A minibinder against protein PAE0745

The surface of Pyrobaculum aerophilum protein PAE0745 that concerns us is built from helical segments and the loops beside them. Acidic side chains lie around methionine, histidine and isoleucine, next to a loop containing tryptophan, proline and glycine.

The target sequence is: MFRPYSLEEGTFLVRLARAVVEKYLTTGRIEVPESVFPKLLSDNYGVFTTIESIHGDKYELRGCIGYPEGYRNTLYATVFSAIGACCQDPRFPALRREELASVIFEVSILSPLNLLEVDPRKYPEIIEVGRHGLVVKRGPYSGLLLPQVPVEECWSPEEFLMHTCIKAWLPGDCWLDKKTKLYIYEAQIFREKSPGGEVYERDLVSEFARCQR

The starting design, a minibinder of 71 residues, is: GRLRYRNHARNAEEAEEARRAYREMARKLGISLELEAESPTTVLVTIRFDESQRPAVFSELKDIRLKYNIR

Co-folded model of the target and the binder:
Amino acid sequence: MFRPYSLEEGTFLVRLARAVVEKYLTTGRIEVPESVFPKLLSDNYGVFTTIESIHGDKYELRGCIGYPEGYRNTLYATVFSAIGACCQDPRFPALRREELASVIFEVSILSPLNLLEVDPRKYPEIIEVGRHGLVVKRGPYSGLLLPQVPVEECWSPEEFLMHTCIKAWLPGDCWLDKKTKLYIYEAQIFREKSPGGEVYERDLVSEFARCQR
Amino acid sequence: GRLRYRNHARNAEEAEEARRAYREMARKLGISLELEAESPTTVLVTIRFDESQRPAVFSELKDIRLKYNIR
Repeated sequence: MFRPYSLEEGTFLVRLARAVVEKYLTTGRIEVPESVFPKLLSDNYGVFTTIESIHGDKYELRGCIGYPEGYRNTLYATVFSAIGACCQDPRFPALRREELASVIFEVSILSPLNLLEVDPRKYPEIIEVGRHGLVVKRGPYSGLLLPQVPVEECWSPEEFLMHTCIKAWLPGDCWLDKKTKLYIYEAQIFREKSPGGEVYERDLVSEFARCQR
Repeated sequence: GRLRYRNHARNAEEAEEARRAYREMARKLGISLELEAESPTTVLVTIRFDESQRPAVFSELKDIRLKYNIR
């Protein structure tokens, strides 16, 4: 199981993501703080920051940007993924300062990508929803889906493959073609329970149990 | 074949545009479609098609999801 960080370290990263965005929205500057955790400076994992808005009793995507293969180190990747998610996601207008009270932050730490070198027809048996994220690559086309996505959507492994292909601008059956490279990876995910509130580590296997398949 | 999934639109206007796109695809291909509003921005999509239509269905779905699905 890929879990490089403690809850204490993960909490620091989530709080950092929020704080960096707040500072950026008020001053226009990106401040990378000193870290009390040396591993965040020596490790270079991929990082995604996800920001979700609260609408009634549901959370909706507000921004999600990241560096799948890292950016300098885990600390830097967290800072810049947070700025990307708040303010550089082309699907959304830049986050407004007053929205900070109604959004939650989530930081996903990604393992290295592992190429699957098996018969593609075996992919649905190998891919585990609640454990794996996916990357597909075919020539100039690539797409990534985080492991929490199929859990939140209650997808089967085949559906997860299909949607990852579409994310890459490819037909949904692209994964059956030998020209397509499929990578799996794992993520450790830390999330606010409420805006600016307590941070916890997600347990995707436990969350997936709620899906009736 | 059968597919059931959520289309997460950016806003309610784009959710309505997505519904129109799914309906147009269903008419064009002669396939079964059910759409259910899960929220103002999220549409639950159910599609049933004969396996001989799989390439056409997945080609259309790619274009629709790239334009109208943000998750």

On the target, the helical part of the site comprises E153, E158, E159, M162, H163, I166, K167 and L176, while loops supply W155 and the stretch from W169 to D173. None of these binders has been made or assayed; all structures and binding effects are computed. Each design is derived from, and compared with, the best one so far, called the baseline. Mutations always refer to the binder.

1. Swapping in S59A is predicted to leave the binder with a weaker hold on the target. The mutation removes a hydroxyl group from helix 2. Neither this design nor the starting one can be placed reliably on the target, so no contact accounts for the difference, and S59 stays.

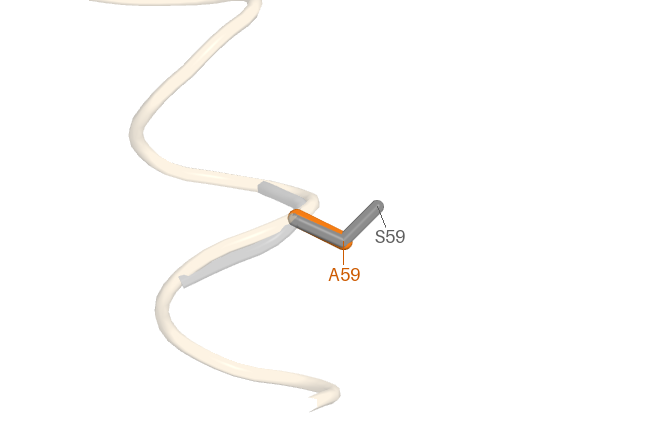
S59A, with the old binder overlaid on the new pose, the old side chain gray and the new one orange; target residues, blue in close-ups, are too distant to appear here. The close-ups each come from a single predicted structure, whose polar contacts are dashed; the text follows the consensus of the predictions, so the two can differ.

2. With K62Y on the binder, computed affinity decreases relative to the baseline. A flexible, positively charged side chain on helix 2 gives way to an aromatic ring. The binding geometry is uncertain both before and after, which leaves the loss unexplained. The starting design remains the baseline.

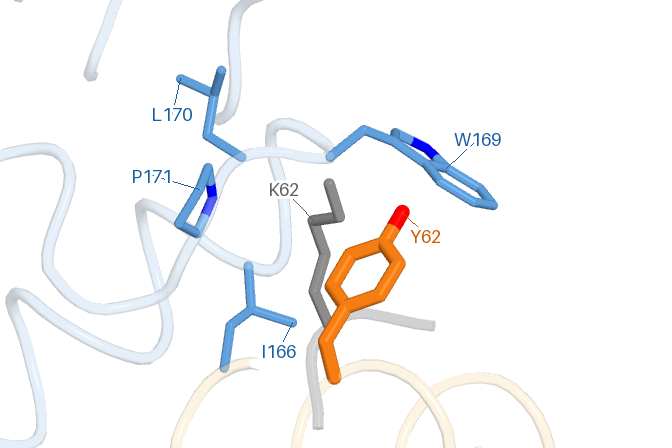
K62Y with target residues I166, W169, L170 and P171.

3. Versus the baseline, the design carrying L66R and R71Y is predicted to be the weaker binder. The first mutation adds a charge to helix 2, and the second removes one from the terminal loop. There is still no dependable pose, and the two effects cannot be separated. Neither mutation is kept.

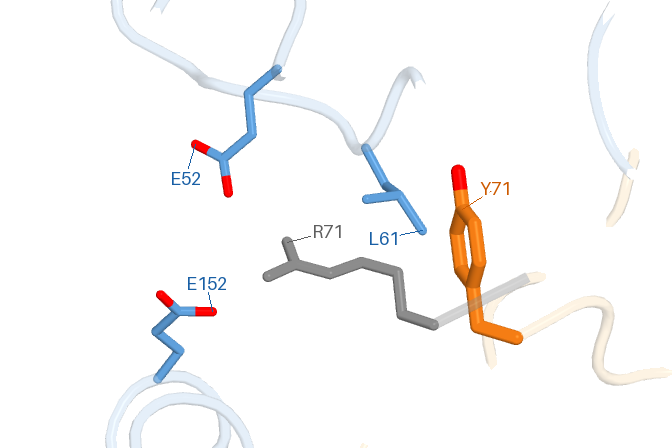
R71Y with target residues E52, L61 and E152.

4. For F58H and R65L together, the predicted verdict on binding is strongly favorable. The binder now takes up a well-defined position with helix 2 against the target. Its H58 rests on target M162, G172 and D173, while its L65 lies against target H163 and I166. Leucine plausibly suits that largely nonpolar patch better than charged arginine, and histidine offers a smaller, more polar ring than phenylalanine where methionine meets an acidic loop. Because the mutations arrive together, the credit belongs to the pair. This design becomes the baseline.

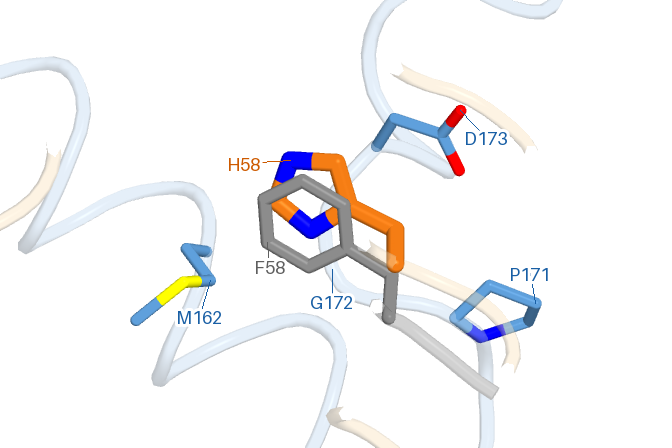
F58H with target residues M162, P171, G172 and D173.

5. The expectation is that I70D strengthens binding slightly. In the binder's terminal loop, I70 makes a backbone hydrogen bond to target R91, whereas D70 has no lasting contact with the target. Losing a bond does not explain a gain, although aspartate may be better suited to a position facing solvent. I70D is carried forward.

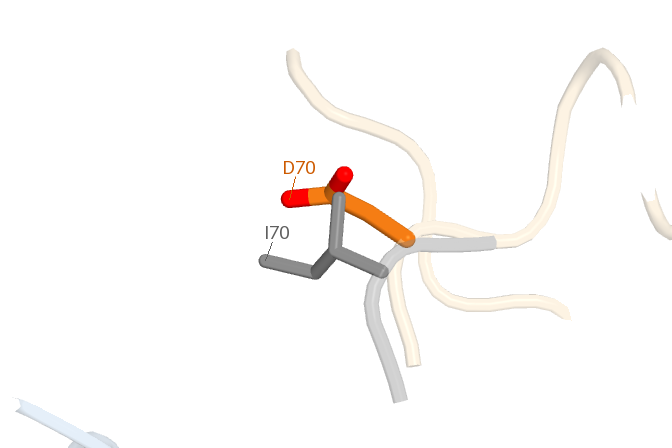
I70D, with no target residue near enough to be shown.

6. Introducing H58Y yields a weaker binder in the prediction. Tyrosine keeps the contacts with target M162, G172 and D173 and adds a hydrogen bond to target E158. Elsewhere, however, binder R2 comes close to target R213, bringing positive charges together. That repulsion, or a poorer fit of the larger ring, may outweigh the added bond. The baseline retains H58.

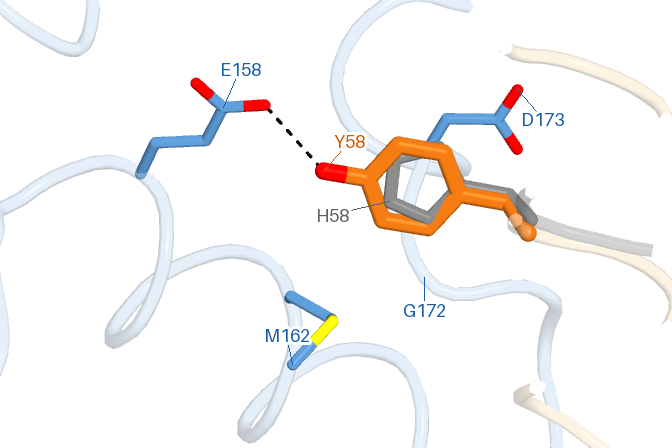
H58Y with target residues E158, M162, G172 and D173.

7. With N69H in place, modelled affinity falls far below the baseline. N69, in the binder's terminal loop, only grazes target H163, yet with histidine here the binder no longer has a reliable pose. So slight a contact cannot explain so large a loss. Asparagine may support a local loop conformation that histidine disturbs, and N69 is retained.

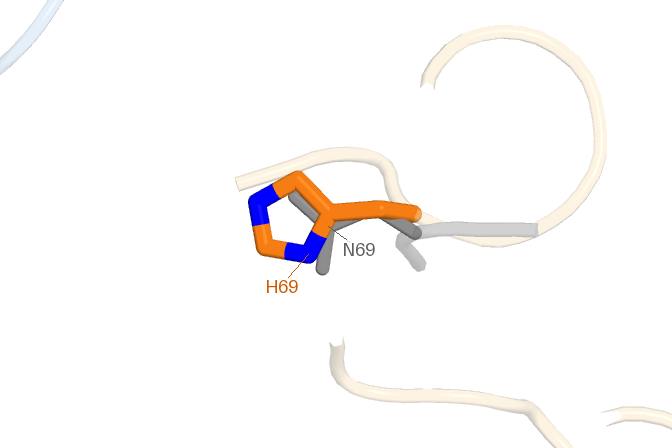
N69H, with the old binder overlaid on the new pose and no target residue within drawing range.

8. Compared with the baseline, the P55Y design is expected to bind about equally well. Proline at this helix 2 position makes only glancing contact with target D173, and tyrosine does the same. The larger ring apparently finds no further surface to cover. The baseline is unchanged.

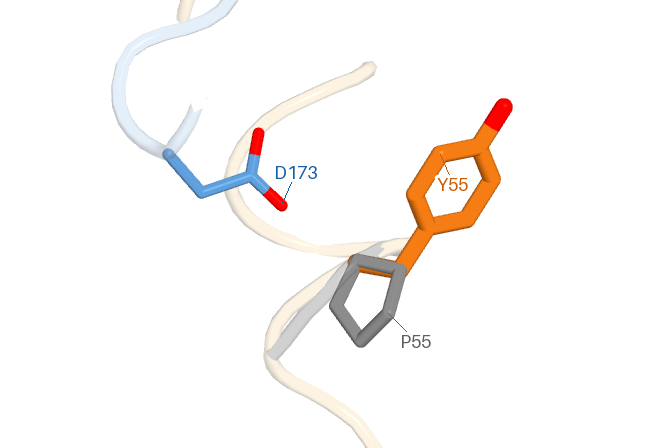
P55Y with target residue D173.

9. For H58S, the computed effect on binding is strongly unfavorable. Serine lies against target P171, G172 and D173, with a main-chain hydrogen bond to G172 and a hydrogen bond to the backbone of D173, but the contact with target M162 disappears. Binder K62 also shifts: it now leans on target W169, but loses both its hydrogen bond to that residue's backbone and its contact with target I166. The new polar bonds seem a poor substitute for a ring that reaches M162 and may help seat the helix. H58 stays.

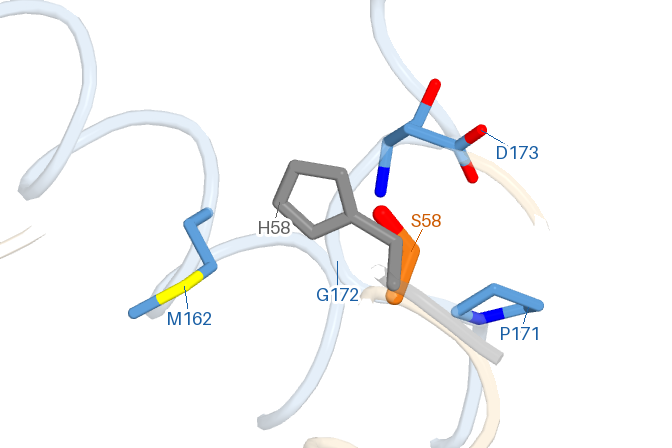
H58S with target residues M162, P171, G172 and D173.

10. The prediction is that R2T weakens binding. R2, on strand 1, just brushes target E159, and the shorter threonine makes no persistent contact. A loose attraction between arginine and this acidic part of the target may be lost, although the contact is thin evidence. The mutation is dropped.

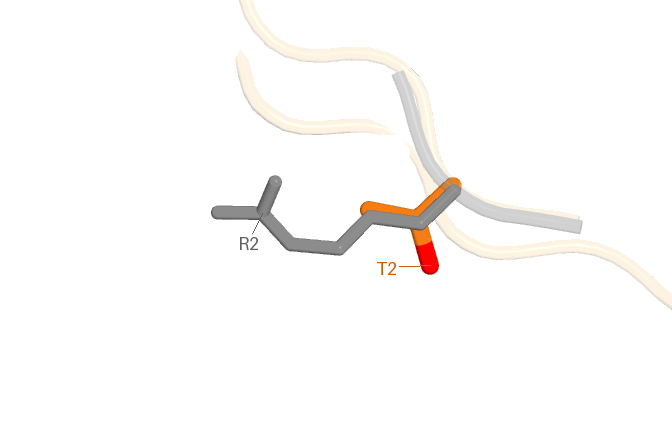
R2T, with no target residue close enough to appear.

11. Substituting P55K is predicted to make the binder slightly stronger. Like proline and tyrosine before it, lysine only skims target D173. Since tyrosine brings no gain, removing proline is unlikely to be the whole explanation. A positive charge near the aspartate may add a weak attraction, even without a defined salt bridge. P55K joins the baseline.

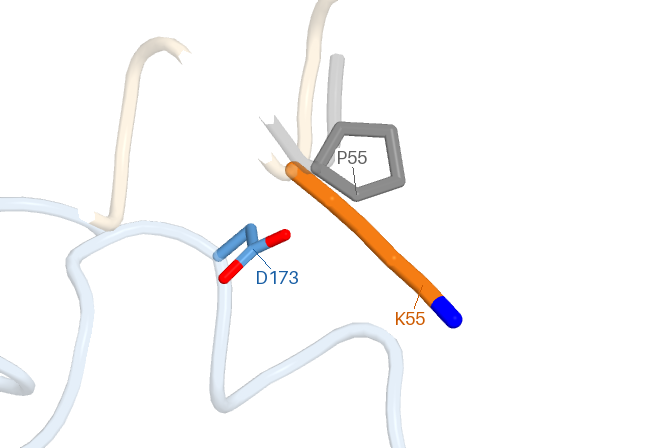
P55K with target residue D173.

12. With K62Y on the present baseline, computed affinity is about unchanged. Lysine lies along target I166, L170 and P171 and forms a hydrogen bond to the backbone of W169; tyrosine preserves all of this and also rests against W169. Nearby, binder L66 trades target I166 for W169, and binder L65 loses target H163. Binder R4 and R54 also approach like charges, target R213 and R121 respectively. Gains and losses appear to cancel, and K62 is kept. The same mutation is unfavorable in design 2, so its predicted effect depends on the surrounding sequence.

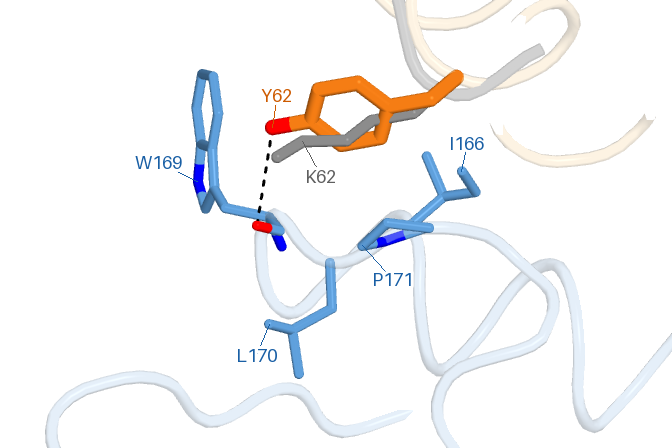
K62Y alongside target residues I166, W169, L170 and P171.

13. Against the baseline, the R4K design is predicted to be about as good a binder. This strand 1 residue bonds to target E159 through its backbone, which may be why the side chain can change without breaking the link. Binder K4 and R2 now sit near the like charge of target R213, while binder L66 gains contact with target W169. With no clear net benefit, R4K is not adopted.

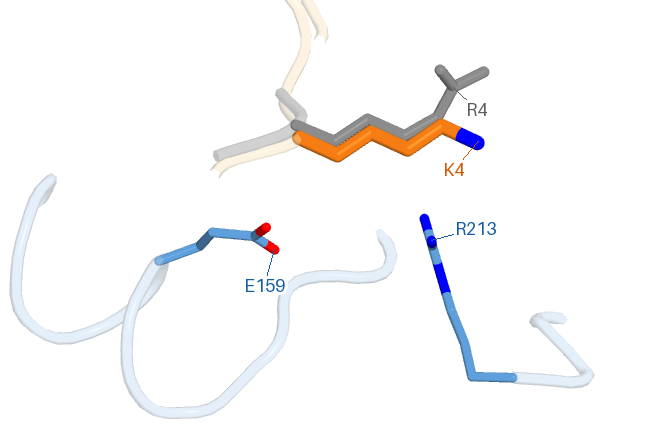
R4K with target residues E159 and R213.

14. For H58N combined with L66D, the predicted verdict is strongly unfavorable. In the baseline, these helix 2 residues cover the target at M162, G172 and D173 (H58) and at I166 (L66); after mutation, the binder cannot be placed with confidence. Removing the ring and setting a carboxylate beside isoleucine are both plausible causes, but neither mutation is tried alone. Both are discarded.

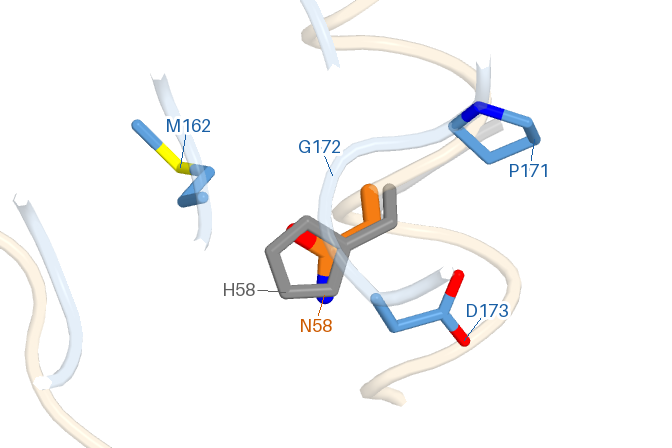
H58N with target residues M162, P171, G172 and D173.

The best design overall is design 11, which carries P55K, F58H, R65L and I70D. It has a well-defined modelled interface and is predicted to bind far better than the starting design.

Its sequence is: GRLRYRNHARNAEEAEEARRAYREMARKLGISLELEAESPTTVLVTIRFDESQRKAVHSELKDILLKYNDR

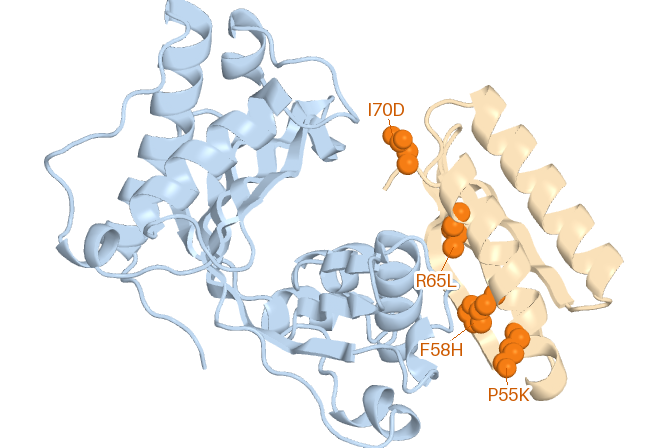
The whole final complex, with the target pale blue, the binder pale orange and the side chains that differ from the start as orange spheres.

The predictions favor a binder that covers target M162, H163 and I166 and the adjoining loop with helix 2. On the binder, position 58 does best with histidine, a compact polar ring; larger tyrosine fares worse and small serine far worse, despite their added hydrogen bonds. Leucines at 65 and 66 supply nonpolar contact around target I166. Position 62 suits a long side chain that can both lie along the loop and bond to the backbone of target W169, as lysine or tyrosine does once the pose is established.

Strand 1 completes the interface: binder L3 and Y5 meet target M162, the backbone of R4 bonds to target E159, and R6 and H8 bond to target E153. Near the target's acidic residues the predictions favor positive side chains, with binder R54 forming a salt bridge to target E158, arginine preferred to threonine at 2, and lysine helping slightly at 55. In the terminal loop they favor asparagine at 69 and, mildly, aspartate at 70. They weigh most heavily against serine at 58, histidine at 69, and the pairing of asparagine at 58 with aspartate at 66.